# Nanobody side chains against a YqcC-like protein

The target was a YqcC-like domain-containing protein from Marinobacterium, and the sequence used may cover only one domain. The nanobody's site was a helical face and the loops flanking it.

Target sequence: MTPAQQILPILMDIEREMRALELWSESMPDAEALMSQQPFCIDTLDFHEWVQWLLLPRLQHIVLEQLPLPESCSVAPMAEEAFKQISDDTGCLLQLLEELDRAVTDAS

Starting nanobody (VHH): EVQLVESGGGVVQPGRSLRLSCAASGFTLINYRMHWVRQAPGKGLEWIGNIILPWLKGYNPSLKSLVTISRDDSTNTLYLQMNSLRAEDTAIYYCAKSDGDGFNGKGSGGIDYWGKGTLVTVSS

This is the structural model for those sequences.
């Protein structure tokens, strides 16, 4: 399996799950918020906004343009902490992010 | 090893345009936030802008109408286009790499590598 064949389906499943949990927005945050230099834009964005507007688009761009993947991906630990505040069951979304971490790290 | 090499500086007349290049080696530009920063004679560092994705860029509001940052991922090269140059744009221009990429939660939000700089002199 190519990285694209392995990673793109995971990205699509993450979007689908985030939409089902109502964690997907049609309104892009302002550019200044997206330009935060803090890890995960923790000072300007909710974690799911960072996933939607930075993580997924960056990985999609990398994979579709056949660019080198990052040497490691470790998003799931932050997701587990951030999702504690969400009352809905986020177990499937967390599992998908764990799968993404493994797929990107193993393919890099 | 990480290297950033700026080029394209020189002496230009006011009102002209200039494009600076930053050739990166030892890492892939797309995986990091890349910045342009300048330092005028006798002044501190002034942030010009940064780029995360081809459609996601940030600029210093005072410079936003004068500059454009772009990136060629196939050549691992960062660019700064400057238009309508003025005497106050005389400076050493640096490209810089952030210390974290946001994929693993590491990094202090700072810059860990700077280029050597390229001098732009705007003079009639």
């Amino acid at each position: 399996m190519t990285p694209a064949q392995q990673i793109l389906p995971i990205l699509m499943d993450i979007e689908r799950e985030m939409r089902a949990l109502e964690l997907w927005s049609e309104s892009m945050p302002d550019a200044e918020a997206l330009m935060s230099q803090q890890p995960f834009c923790i000072d300007t964005l909710d974690f799911h906004e960072w996933v939607q507007w930075l993580l997924l688009p960056r990985l999609q761009h990398i994979v579709l343009e056949q660019l080198p993947l990052p040497e490691s991906c470790s998003v799931a630990p932050m997701a587990e902490e951030a999702f504690k505040q969400i009352s809905d069951d986020t177990g499937c979304l967390l599992q998908l992010l764990e799968e993404l971490d493994r797929a990107v790290t193993d393919a890099s | 090893e990480v290297q950033l090499v700026e080029s394209g500086g020189g002496v230009v007349q006011p009102g002209r345009s200039l494009r600076l290049s930053c050739a990166a080696s030892g890492f892939t530009l797309i995986n990091y936030r890349m910045h342009w920063v300048r330092q005028a004679p006798g002044k501190g560092l002034e942030w010009i802008g940064n780029i995360i994705l081809p459609w996601l860029k940030g600029y210093n509001p005072s410079l936003k109408s004068l500059v454009t940052i772009s990136r060629d991922d196939s050549t691992n090269t960062l660019y700064l286009q400057m238009n309508s140059l003025r005497a106050e744009d005389t400076a050493i221009y640096y490209c810089a790499k952030s210390d974290g990429d946001g994929f693993n939660g590491k990094g202090s939000g700072g810059i860990d590598y700077w280029g050597k700089g390229t001098l732009v002199t705007v003079s009639s």

Nothing was measured at the bench: all structures and outcomes were computed predictions. Numbering is sequential along each chain, not by an antibody scheme. Target residues are always labelled as such, and all others are the binder's. Each variant was built on and compared with the best design so far, called the reference.

## CDR3 and CDR1 at the edges of the site

G100N changed a CDR3 glycine that had no consistent contact with the target. Introduced into the starting design, it produced a predicted gain in binding and became the reference. N100 hydrogen-bonded to the backbone of target Q37, which probably outweighed the lost contact between W55 and target H61.

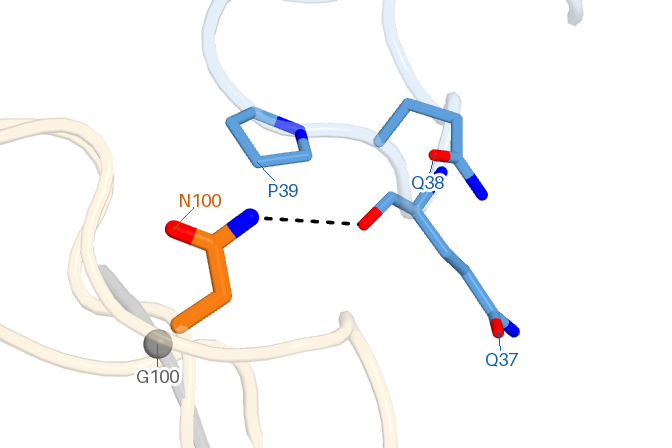
G100N near target Q37, Q38 and P39, with the old side chain gray, the new one orange and target residues blue. Each close-up shows one of several predicted models, with close polar atoms joined by dashes; the text counts only contacts that most of the models share.

I30V shortened a CDR1 residue that lay against target H61, I62 and L67 and bonded through its backbone to target R58. This variant improved modelled binding and was carried forward. V30 kept only the packing on target I62 and L67, so the contacts did not explain the gain.

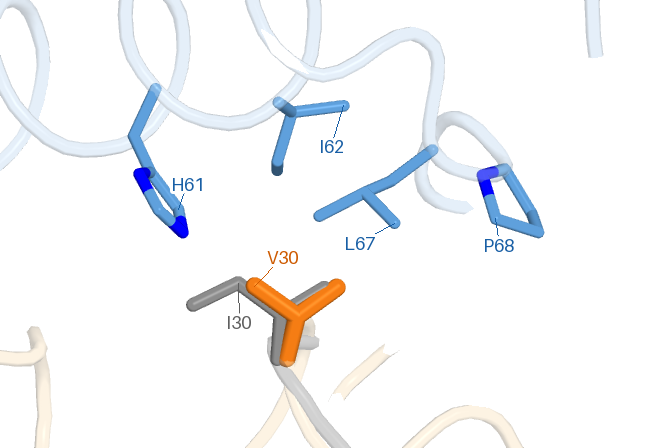
I30V beside target H61, I62, L67 and P68.

G109S replaced a CDR3 glycine that grazed target Q37. Following this change, the complex was predicted to be less stable. S109 rested on target P39, and D101 and G102 found new hydrogen bonds, but N31 and D101 lost theirs to target R58, as did N104 to target S72. The loop apparently rearranged at a net cost.

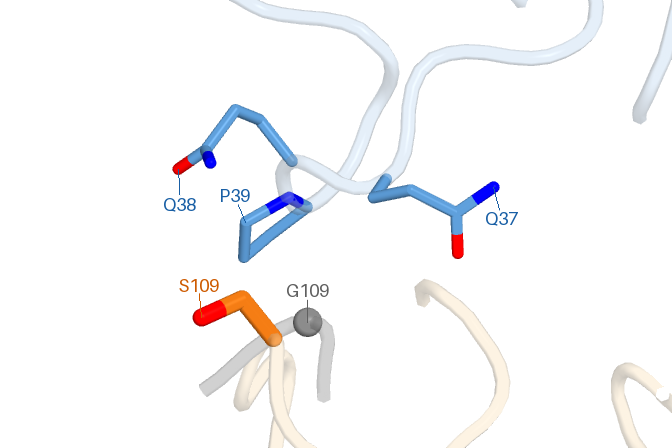
G109S near target Q37, Q38 and P39.

G107Y put a ring on another CDR3 glycine, which had only fleeting contact with target P39. Compared with the reference, this binder lost predicted affinity. The tyrosine engaged the target no more than glycine had, leaving the loss unexplained by contacts.

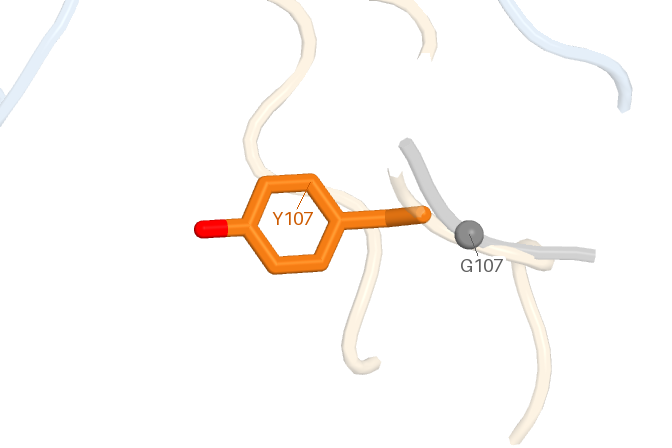
G107Y, with no target residue close enough to be drawn.

## CDR2 on the helical face, and the CDR3 flank

I52W enlarged a CDR2 residue nestled against target M35, L54 and R58. Computed against the reference, the outcome was strongly negative for binding. W52 held target L54 and R58 but lost target M35, and L53 left target H61. Despite new contacts from W55 and N104, the indole was probably too bulky for this spot.

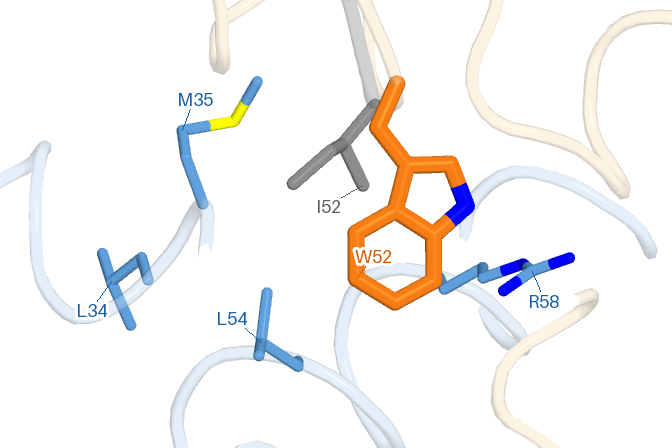
I52W among target L34, M35, L54 and R58.

G109V returned to the CDR3 glycine that skimmed target Q37. Placed in the reference, it produced a predicted loss in binding. V109 made no lasting contact, and F103 lost its backbone hydrogen bond to target S74. Since serine also disturbed nearby bonds, the loop may depend on glycine's small size or backbone freedom here.

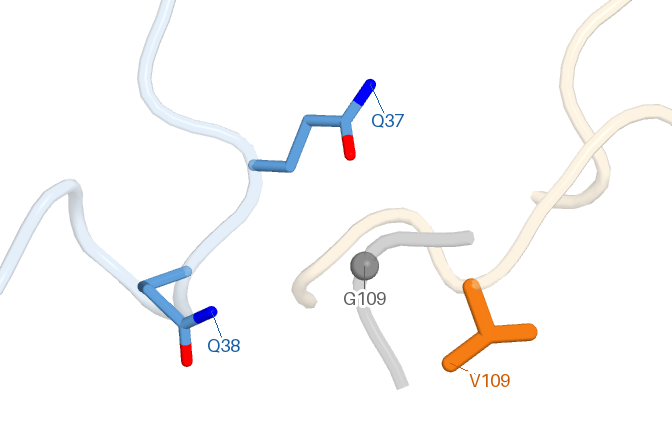
G109V near target Q37 and Q38.

L53F altered a CDR2 leucine that touched target P57, R58 and H61. What this variant did to modelled binding was reduce it. F53 exchanged target H61 for target L54, while N31 and I52 lost contacts with target R58, and P54 left target H61. The ring seemed to fit at its neighbours' expense.

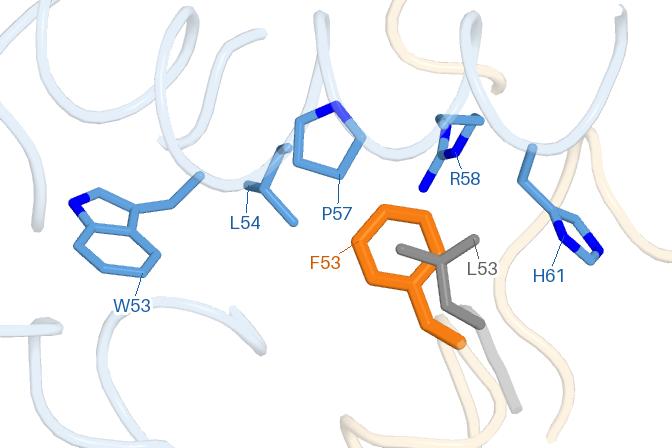
L53F beside target W53, L54, P57, R58 and H61.

L53Q gave the same leucine a polar replacement of similar size. Afterwards the modelled complex was less stable. Q53 packed only against target R58, and I52 and P54 also lost contacts, suggesting that leucine's branched, nonpolar shape helped seat CDR2.

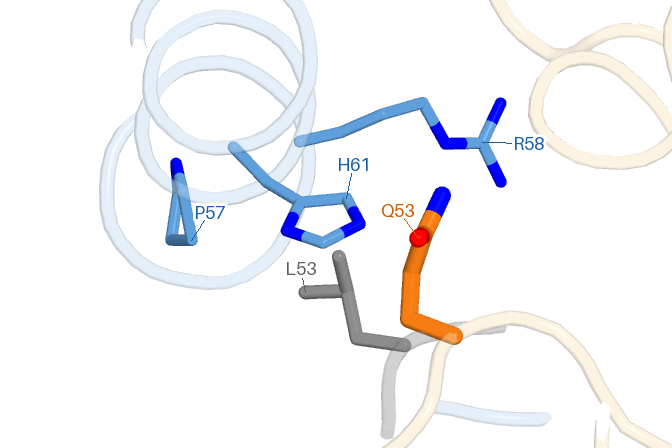
L53Q beside target P57, R58 and H61.

G58E added an acid at a CDR2 glycine that only brushed target M35. Relative to the reference, this binder showed lower predicted affinity. E58 stayed peripheral, while I52 lost target L54 and R58, and L53 lost target H61. The glutamate may have shifted the loop without finding a charged partner.

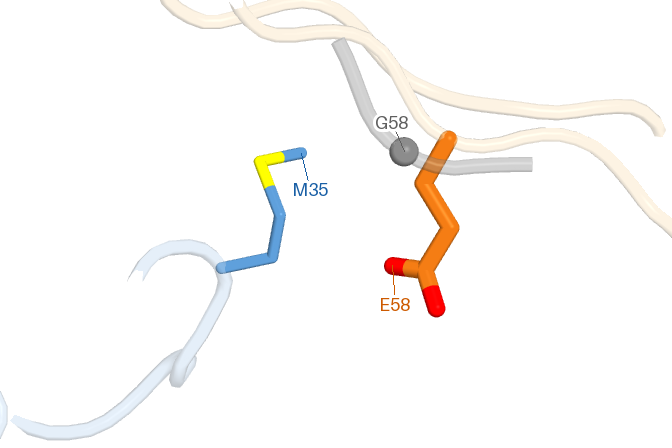
G58E near target M35.

## The CDR3 tip

G102F replaced a glycine that lightly touched target W50 and R58. The computed outcome was positive for binding, and this variant became the reference. F102 packed against target W50, L54, L55 and R58. Covering that largely hydrophobic patch probably more than repaid the contacts that N31 and I52 gave up.

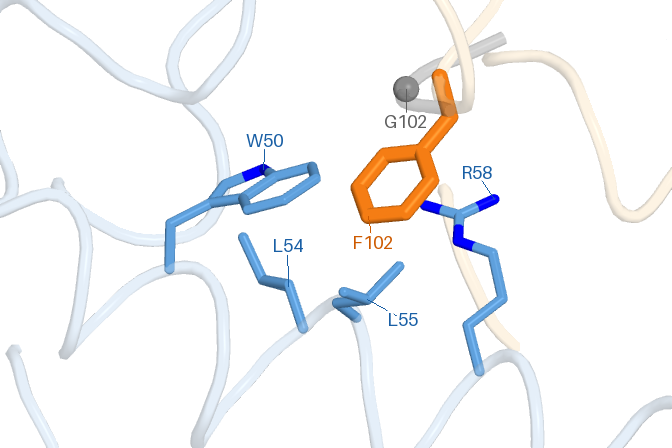
G102F among target W50, L54, L55 and R58.

N104R changed an asparagine hydrogen-bonded to target S72. Introduced into the reference, it made no net difference to predicted binding and was not kept. R104 retained a bond to target S72 and added a salt bridge with target E71. Such a bridge may only offset the cost of desolvating the charges and ordering a long side chain.

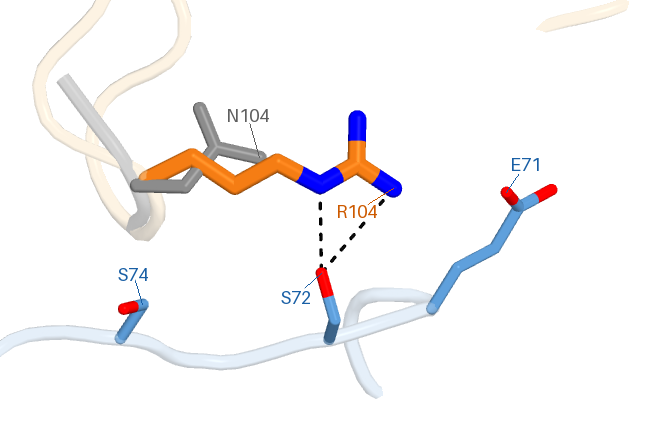
N104R near target E71, S72 and S74.

F102L swapped the ring lying on target W50, L54, L55 and R58 for a smaller aliphatic group. This variant sharply reduced modelled binding. L102 reached only target R58, so hydrophobicity alone seemed insufficient without the ring's reach and flat face.

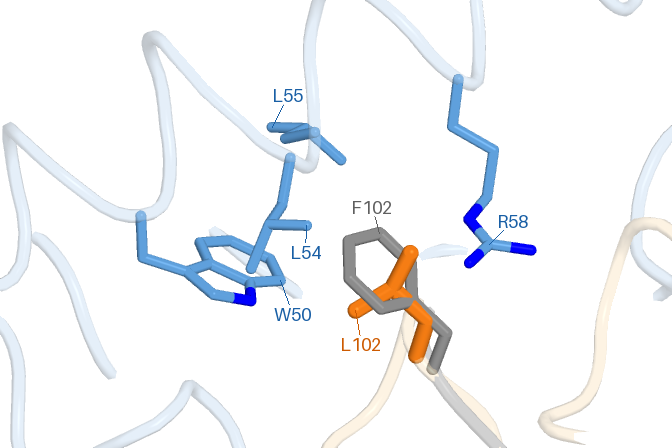
F102L among target W50, L54, L55 and R58.

F103L made the same swap next door, where the ring contacted target L55, R58, L59, I62, P70 and C73, and the backbone bonded to target S74. Following the change, the complex was predicted to be less stable. L103 kept the backbone bond and target P70 and C73 but lost the helical contacts, probably because it could not span the gap between loop and helix.

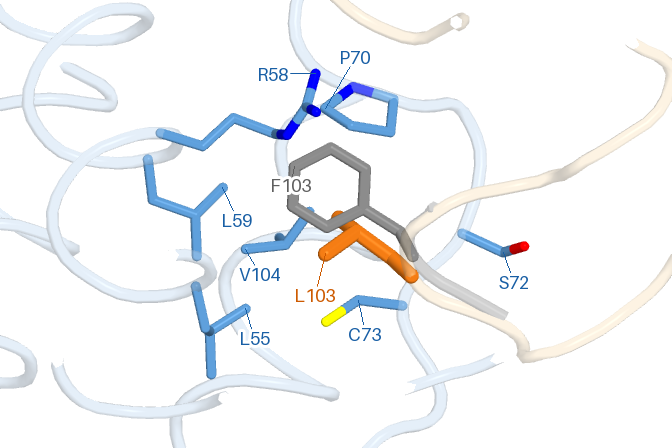
F103L among target L55, R58, L59, P70, S72, C73 and V104.

## CDR1 and CDR2 around target R58 and M35

N31R lengthened a CDR1 residue in marginal contact with target R58, I62 and P70. Compared with the reference, the binder lost predicted affinity. R31 packed on target P70 but formed no salt bridge, and its positive charge may have sat poorly near target R58.

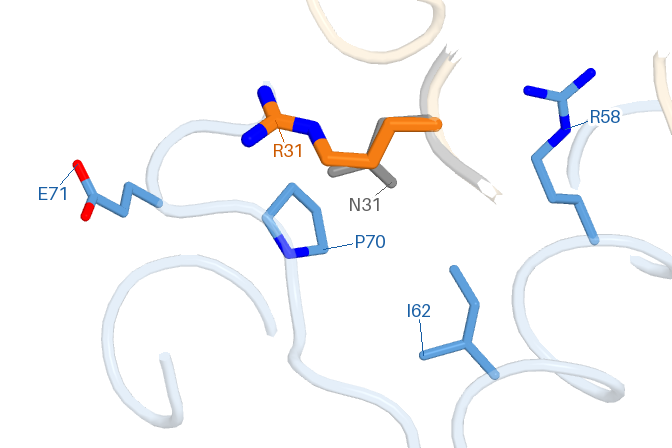
N31R near target R58, I62, P70 and E71.

L53K put a charge on the CDR2 leucine, which in this reference leaned on target R58. The computed result was strongly negative for binding. No reliable pose emerged, so new contacts could not be read. Repulsion from target R58, added to the loss of leucine's fit, was a plausible cause.

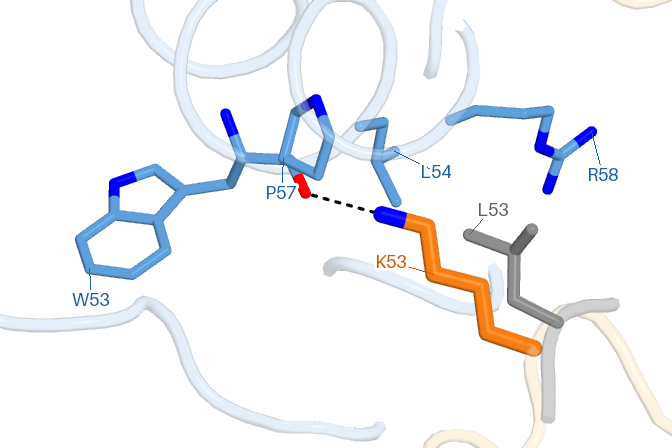
L53K near target W53, L54, P57 and R58.

R33Q neutralized a CDR1 arginine that bonded to the backbone of target M35 and S36 and lay against target Q37. In the reference, it produced a predicted gain in binding and was kept. Q33 retained only the bond to target M35, but H35 gained a hydrogen bond to target Q37, and N104 engaged target S72 more fully. The shorter side chain may have let these residues settle closer.

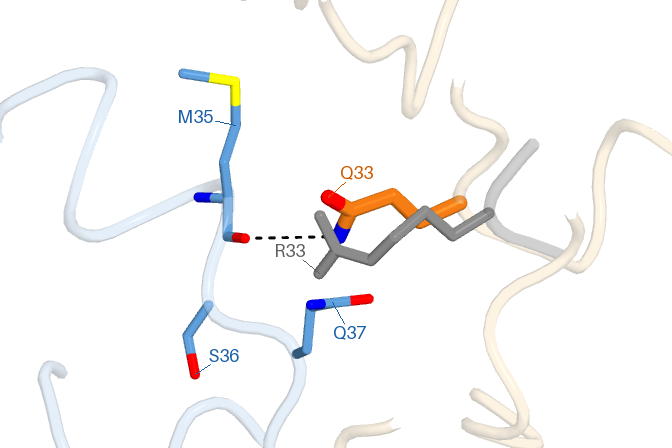
R33Q beside target M35, S36 and Q37.

N50F changed a CDR2 asparagine that just reached target M35. Its effect was to reduce modelled binding greatly. F50 packed on target A31 and M35, and Q33 and W47 also packed on that methionine, while I52 and L56 lost it. The ring probably displaced a better arrangement.

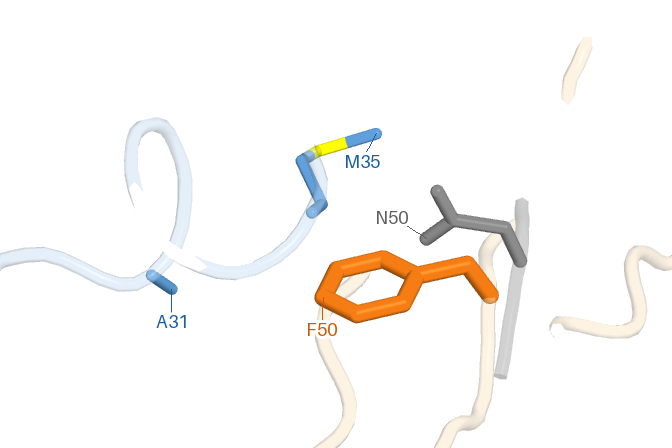
N50F beside target A31 and M35.

## The whole interface

The best design carried I30V/R33Q/G100N/G102F. It was predicted to bind far better than the start, with a confidently modelled interface.

Final nanobody: EVQLVESGGGVVQPGRSLRLSCAASGFTLVNYQMHWVRQAPGKGLEWIGNIILPWLKGYNPSLKSLVTISRDDSTNTLYLQMNSLRAEDTAIYYCAKSDNDFFNGKGSGGIDYWGKGTLVTVSS

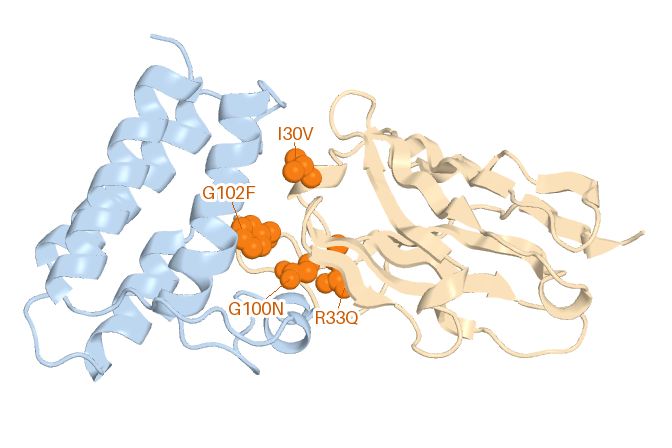
The final complex, with the target pale blue, the binder pale orange and the side chains of I30V/R33Q/G100N/G102F as orange spheres.

The predictions favored a pair of aromatic rings at the CDR3 tip, with F102 covering target W50, L54 and L55, and F103 bridging the helical face and the loop holding target P70 and C73. Around them, they favored modest aliphatic side chains: V30 on target I62 and L67, I52 on target M35, and L53 on target R58. P54, W55, L56 and D73 also contacted the target but were never varied.

Along the target's loops, the predictions favored neutral hydrogen-bonding groups, with Q33 reaching the backbone of target M35 and N100 that of target Q37 and Q38. N104 served about as well as arginine beside target S72. They disfavored rings at binder positions 50, 52 and 53, a polar replacement for L53, positive charge at binder positions 31 and 53 near target R58, and every replacement tried for G58, G107 and G109.